Mutating a minibinder against a bacterial DUF2190 domain-containing protein

The binder covers an acidic surface of a bacterial DUF2190 domain-containing protein. Strands and their neighbouring loops present aspartates and glutamates here, mixed with threonines and a valine. All structures and effects on binding described below are computed, and none has been measured.

Target sequence: MTALTEDKQIELQDGVEKAFPVAASQKIFGGALACVNAAGYALEGSDTAALIFQGIAMNQKDNSSGANGDLDVVIRRKGLVKVILDTAITQANVGDKVYLVDDQTVDVVGETTNDILCGVIVGYIDSTHAWIDIEPAVNQAS

Starting minibinder, 64 residues: SHQFFKANPKAPYMTSVEFKAALRQFVAAQGGEVTDEMEWEYMELWRERRRARKEADRALKAAQ

Folding the sequences together gives this model.
Amino acid sequence: MTALTEDKQIELQDGVEKAFPVAASQKIFGGALACVNAAGYALEGSDTAALIFQGIAMNQKDNSSGANGDLDVVIRRKGLVKVILDTAITQANVGDKVYLVDDQTVDVVGETTNDILCGVIVGYIDSTHAWIDIEPAVNQAS
Amino acid sequence: SHQFFKANPKAPYMTSVEFKAALRQFVAAQGGEVTDEMEWEYMELWRERRRARKEADRALKAAQ
């Protein structure tokens, strides 16, 4: 019998931002596209195997001399962010998925190795800059 | 900056994390430490070279 039979007192957060423990020896800049590694510790976004996109780091956290979890970083899990496109785009790319290159740079399908989804293009700025919506990526990667 | 890239000719094929690690090793071998400004400058160069490598690879494939 695992279903509730009475009211439950619950702890709740709105889920827009969440603190994550930072990986050992890592520095994360504020505004970075941020991931967790396979062990669940936060680090900068990159085209590295097994990373799971989590959102945008809200401030700098320098764990360069620390162990796993010695610091936490607050990651924002929703929103539109400006990113650099490593392959030239046009207005026609609005709606396209994008994948991590580094902590501020993304690329279109076929241009990354590990294809770590980090958003969908929702606004064309110029051939190398776009607004992306991170929420589809955060929902799919979680 | 060109000395780093001569020592690391595969830099355009590295991930961003691999590139930063290679930069730290190169600077440490010369007795220094990588500053945030230096890292920013080298990351801009890495992005440029990665883009150039991708364009060259794309052009080569289109010629086949």

In the starting model, the binder's second helix rests S16 against target D102, while V17 touches target E44 and K20 forms a salt bridge to it. On the third helix, M43 and W46 lie against target D102, with W46 also covering target V101. Further along, R47, R50, R51, K54 and R58 face the target's acidic D102, D86, D107 and E111. This design is the first running best, and each variant is made from the running best of the moment.

V17W+R58K is predicted to weaken binding and is not kept. The bulky tryptophan gives up valine's contact with target E44 and lies instead against target Q26, L43 and T48. Lysine at binder position 58 preserves the salt bridge to target E111. The altered packing is the more visible change, but either mutation could be responsible.

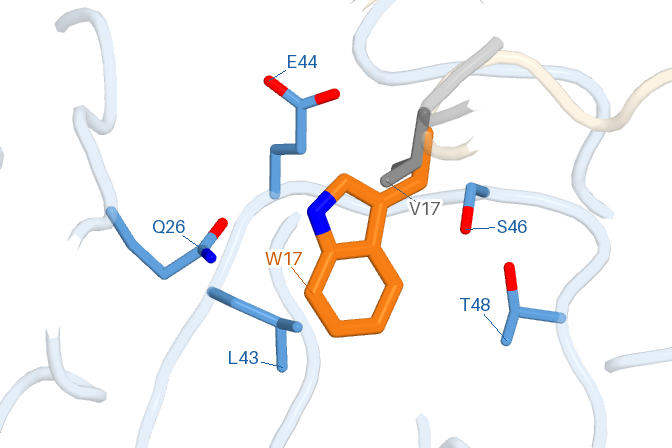
V17W is shown with the old side chain in gray, the new one in orange, and target Q26, L43, E44, S46 and T48 in blue. The close-ups each come from a single predicted structure, whose polar contacts are dashed; the description keeps to bonds found in a majority of the models.

With H2F+Q25E, predicted binding is essentially unchanged, and the starting design stays. Binder position 2 is in a loop and position 25 is in the second helix. Neither has a lasting contact with the target before or after mutation, which probably explains the tolerance.

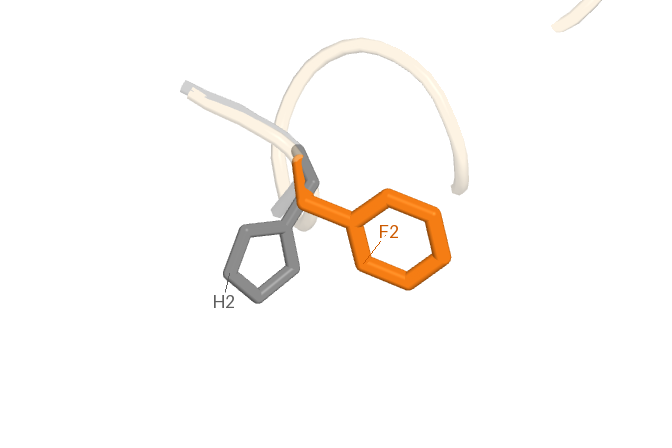
H2F is shown with no target residue near enough to draw.

R47N+R51L makes the design far less likely to bind, by the model. Binder R47 had formed a salt bridge with target D102, touched Q104 and hydrogen-bonded to T105, while R51 had paired with target D86. The variant cannot be placed reliably, so its contacts are unknown. Removing two positive charges opposite an acidic patch is a plausible cause.

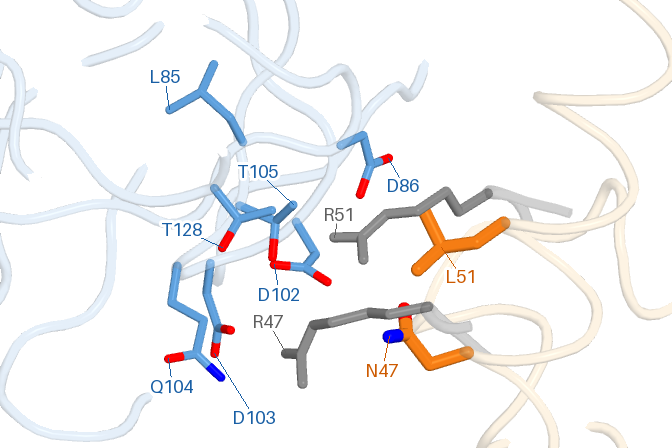
R47N+R51L is shown near target D86, D102, Q104 and T105.

S16Q+M43A is a much poorer predicted binder. Both original residues lean on target D102, from the second and third helices respectively, and without them the model finds no convincing docked arrangement. Glutamine may crowd a space that suits serine, or alanine may leave a gap where methionine lay.

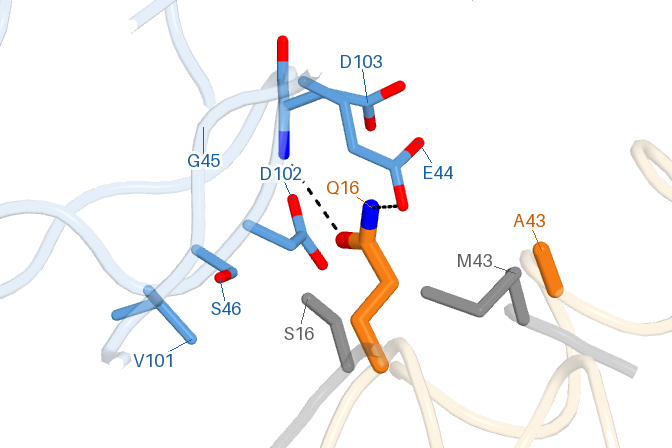
S16Q+M43A is shown with target E44, S46, V101 and D102.

S16A+R47Y is predicted to diminish binding greatly, and the binder's placement is again uncertain. Alanine removes the serine hydroxyl beside target D102. Tyrosine replaces a flexible, charged side chain with a large neutral ring that cannot form a salt bridge to that same aspartate. Either change might upset the fit around it.

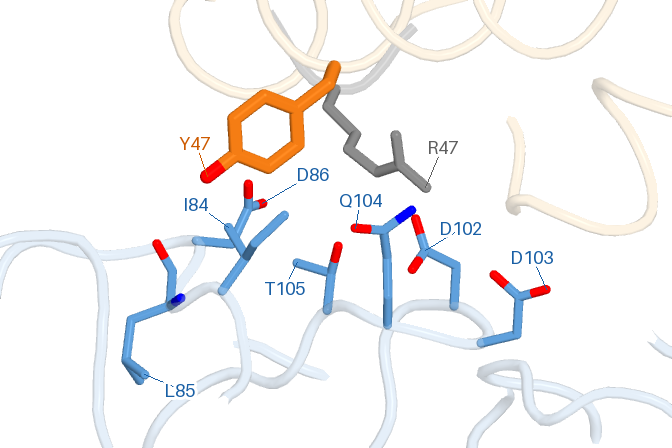
R47Y, laid onto the earlier design's pose, is shown with target D86, D102, Q104 and T105.

For S16R+K54H, the model predicts much weaker binding. Binder K54 had formed salt bridges with target D86, D107 and E111, and hydrogen bonds to T87 and the D86 backbone. Histidine is shorter and mostly neutral, while arginine at 16 may be too large despite its complementary charge. No dependable complex emerges to test either idea.

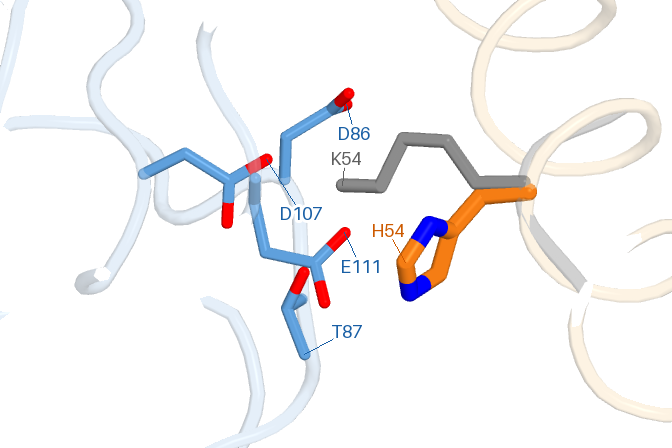
K54H, superimposed on the earlier design's pose, is shown with target D86, T87, D107 and E111.

The modelled interface deteriorates sharply with S16H+R58L. The histidine hydrogen-bonds to target E44 and touches E44, S46 and D102, but binder M43 loses its contact with D102, and W46 parts from both V101 and D102. Leucine at 58 gives up the salt bridge to target E111 and makes nothing steady in return. A larger residue at 16 may gain local contacts at the expense of the neighbouring helix.

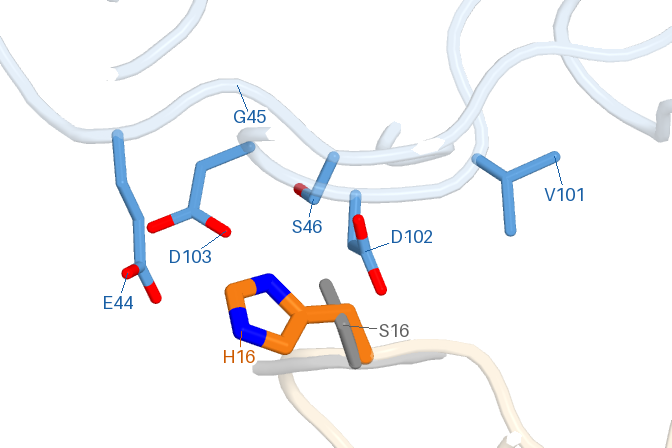
S16H is shown among target E44, S46, V101 and D102.

With T15N+R47H, the modelled interface improves, and this variant becomes the running best. In the loop before the second helix, T15 had only grazed target D47 and T48. Asparagine now rests against D47 and hydrogen-bonds to its backbone and to T48. Histidine at binder position 47 exchanges arginine's salt bridge for hydrogen bonds to target D86 and D102, and lies against D86 and T105.

Elsewhere, binder M43 and W46 lose contact with target D102, and K54 loses its hydrogen bond to the target D86 backbone. Well-placed hydrogen bonds from compact side chains appear to outweigh these losses, although the share due to each mutation is unknown.

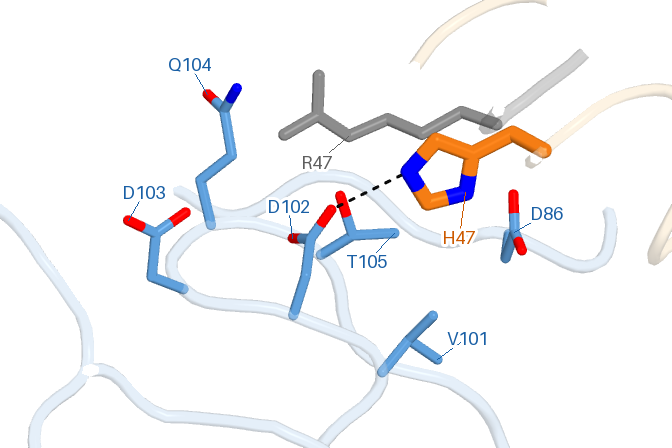
R47H is shown with target D86, D102, Q104 and T105.

K20R+K54S, made on this new background, is far less likely to bind according to the model, which cannot settle on a placement. Binder K20 had paired with target E44, and K54 with target D107 and E111. Serine is probably too short to reach those partners. Arginine keeps the charge at 20, but its broader tip may fit differently.

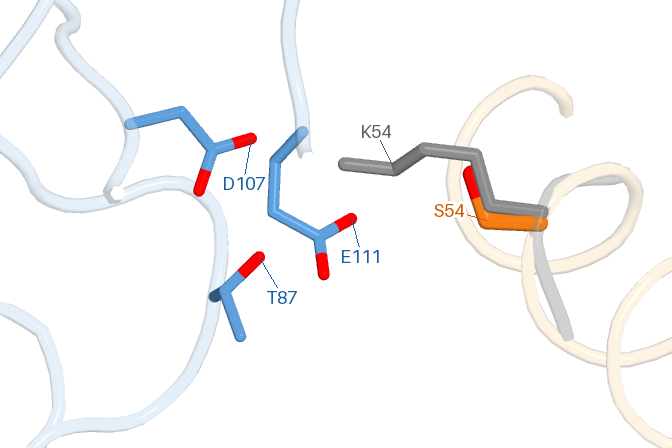
K54S, laid onto the earlier design's pose, is shown with target T87, D107 and E111.

L45G+R58K gives a poorer predicted binder. The contacts do not explain this, since binder position 45 has no steady target partner in either form and lysine at 58 still pairs with target E111. Glycine may destabilize the third helix, or lysine may be an imperfect substitute for arginine.

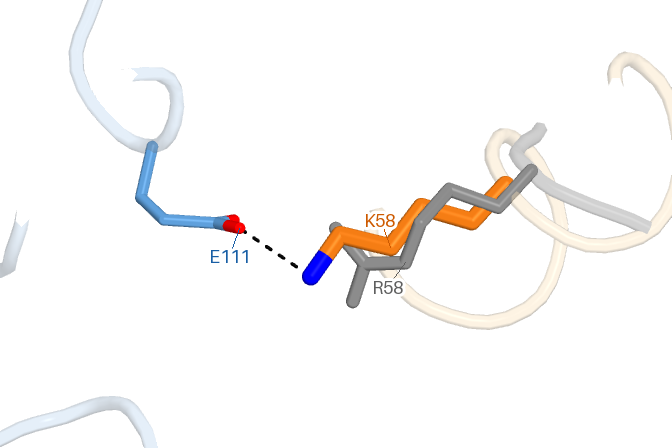
R58K is shown beside target E111.

R51A+K54I is predicted to weaken binding severely. Alanine loses the packing and salt bridge that R51 made with target D86. Isoleucine touches target T87 in place of lysine's salt bridges to D107 and E111, and the binder as a whole sits differently. These polar contacts may help hold the third helix in register.

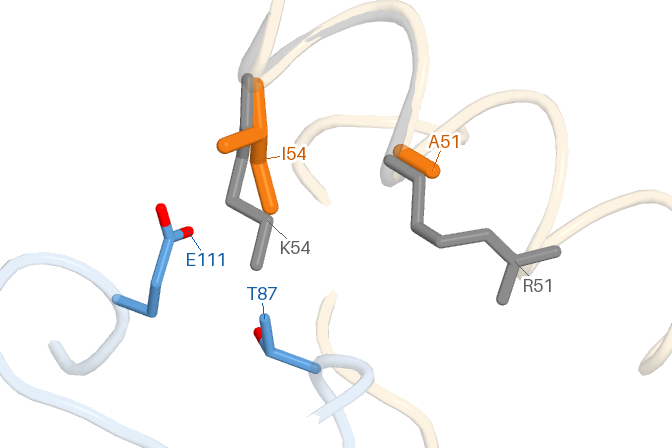
R51A+K54I is shown near target T87 and E111, with the old binder laid onto the new pose.

Q25R+K54N is predicted to strengthen binding, and both mutations join T15N+R47H in the running best. Asparagine at 54 trades the salt bridges with target D107 and E111 for hydrogen bonds to the side chain and backbone of E111. A backbone bond depends on close geometry and may fix the helix more precisely than a flexible lysine does. Binder R25 makes no steady contact, so N54 is the likelier contributor, but the added positive charge could help at a distance.

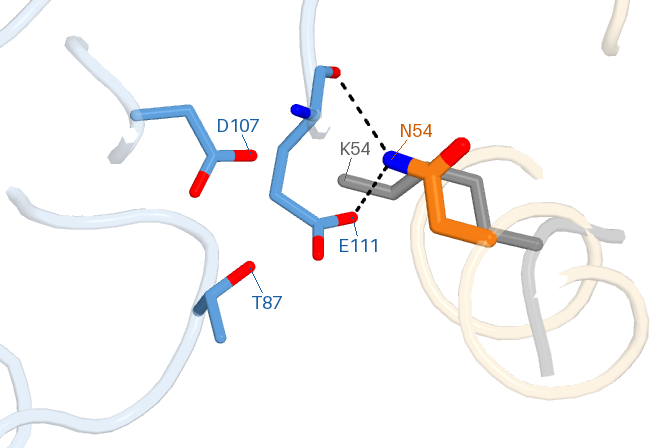
K54N is shown with target T87, D107 and E111.

N15T+H47R restores two starting residues, and the modelled interface deteriorates greatly. Threonine still touches target D47 but lacks asparagine's hydrogen bonds to that loop. Arginine recovers its contacts with target D102, Q104 and T105, while histidine's link to D86 disappears. The reversal supports the value of binder N15 and H47 as a pair, without separating them.

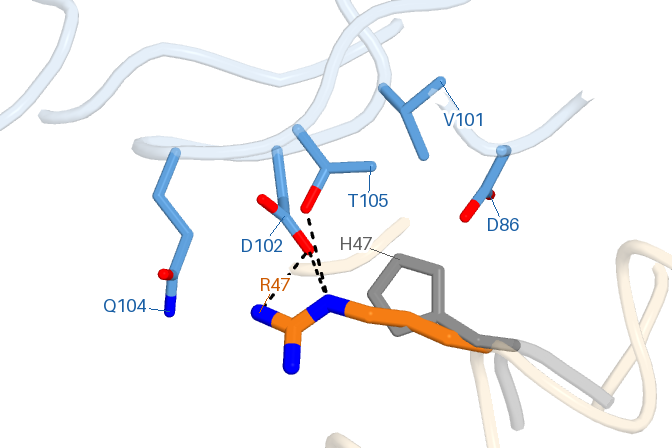
H47R is shown with target D86, D102, Q104 and T105.

A much poorer predicted binder results from K20F+R51L, and no trustworthy complex is found. The mutations remove the salt bridges to target E44 and D86, from the second and third helices respectively. Hydrophobic side chains offer nothing to replace the water around a carboxylate, which probably makes them unsuitable here.

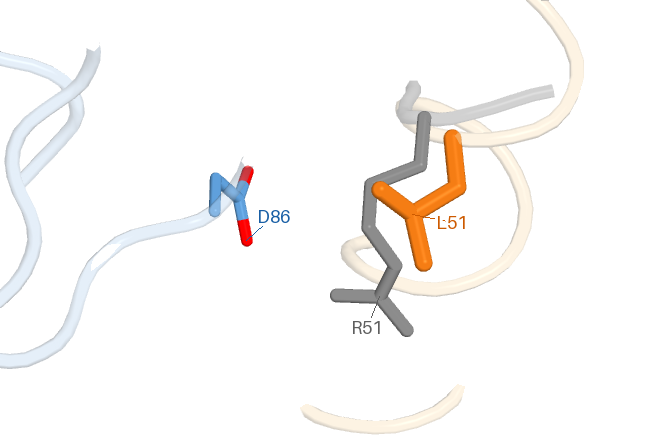
R51L, superimposed on the earlier design's pose, is shown beside target D86.

W46N+N54K is predicted to diminish binding sharply. Asparagine at 46 loses tryptophan's contact with target V101, while lysine at 54 pairs with target D86 and D107 instead of hydrogen-bonding to E111. The effects spread. Binder V17 leaves target E44, and R50 loses target V101 and its salt bridge to D107 while settling against D86. Binder D36 gains a salt bridge to target K27, and M43 again touches target D102. These gains do not compensate, perhaps because the tryptophan helps seat the whole helix, though the loss of N54 may also matter.

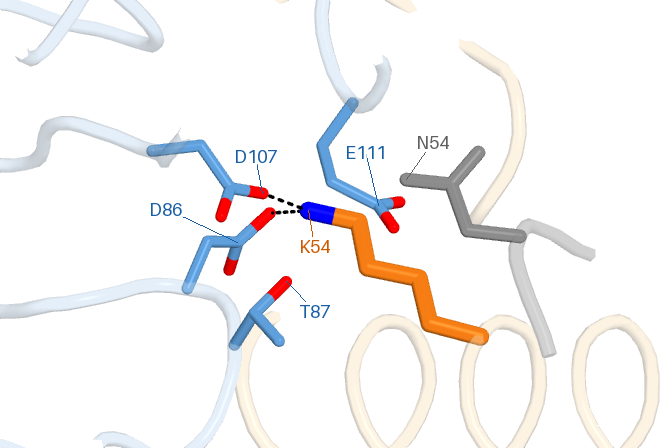
N54K is shown with target D86, T87, D107 and E111.

By the model, N54G+R58M is far less likely to bind, and its position on the target is unresolved. Both original residues hold target E111, N54 through hydrogen bonds and R58 through packing and a salt bridge. Neither replacement has a side chain that can supply those polar bonds, and glycine may also loosen the helix.

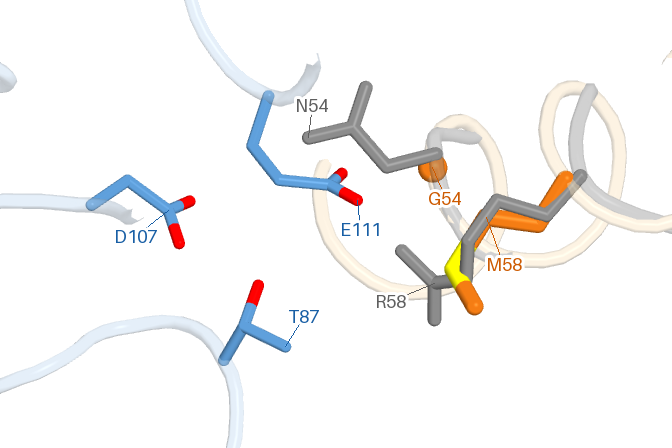
N54G+R58M, laid onto the earlier design's pose, is shown with target T87, D107 and E111.

R50H+R58K is predicted to weaken binding greatly and yields no reliable placement. Binder R50 had formed salt bridges with target D86 and D107, lain against V101 and hydrogen-bonded to the E111 backbone. Histidine probably lacks the reach and charge to do the same. The other variants containing R58K suffer less, which points toward R50H without isolating it.

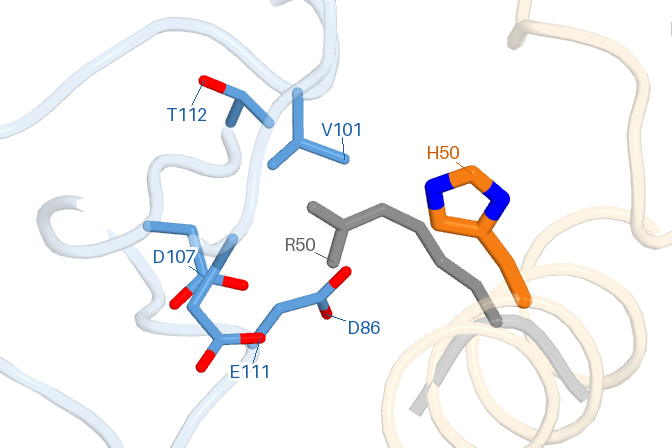
R50H is shown with target D86, V101, D107, E111 and T112.

The best design overall carries T15N+Q25R+R47H+K54N. It is a far better predicted binder than the starting design, and its interface is modelled with confidence.

Final sequence: SHQFFKANPKAPYMNSVEFKAALRRFVAAQGGEVTDEMEWEYMELWHERRRARNEADRALKAAQ

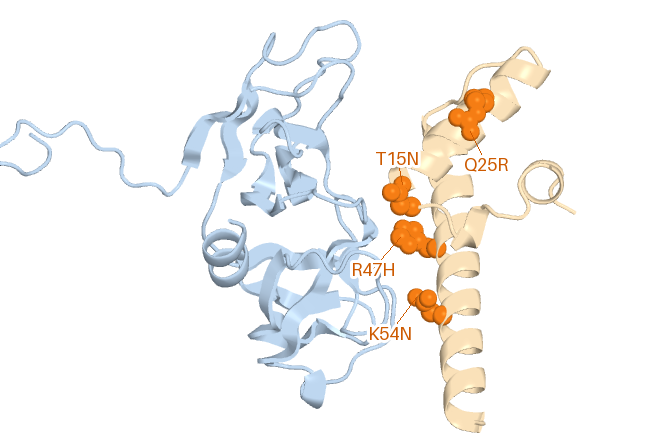
The final complex is shown with the target in pale blue, the binder in pale orange, and the side chains that differ from the start as orange spheres.

The predictions favor a binder that meets this acidic surface with both positive charges and compact hydrogen-bonding groups. The charges are best kept as binder K20 opposite target E44, R50 opposite D86 and D107, R51 opposite D86, and R58 opposite E111. The favored hydrogen-bonding residues are asparagine at binder position 15 for the target's D47 and T48 loop, histidine at 47 between target D86 and D102, and asparagine at 54 for target E111. Packing comes from the binder's small S16 against target D102, V17 against E44, and the large aromatic W46 against V101. Binder positions 2 and 25 make no steady contact and appear tolerant.

The predictions disfavor hydrophobic replacements for the residues that pair with carboxylates, substitutions at S16, glycine in the third helix, and shorter side chains at 46, 50 or 58. Because every variant changes two residues, these preferences for single positions remain inferences. Together they suggest that charge alone is an incomplete guide to this target: at binder positions 47 and 54, the best modelled design uses a shorter polar side chain where a positive one might seem the natural choice.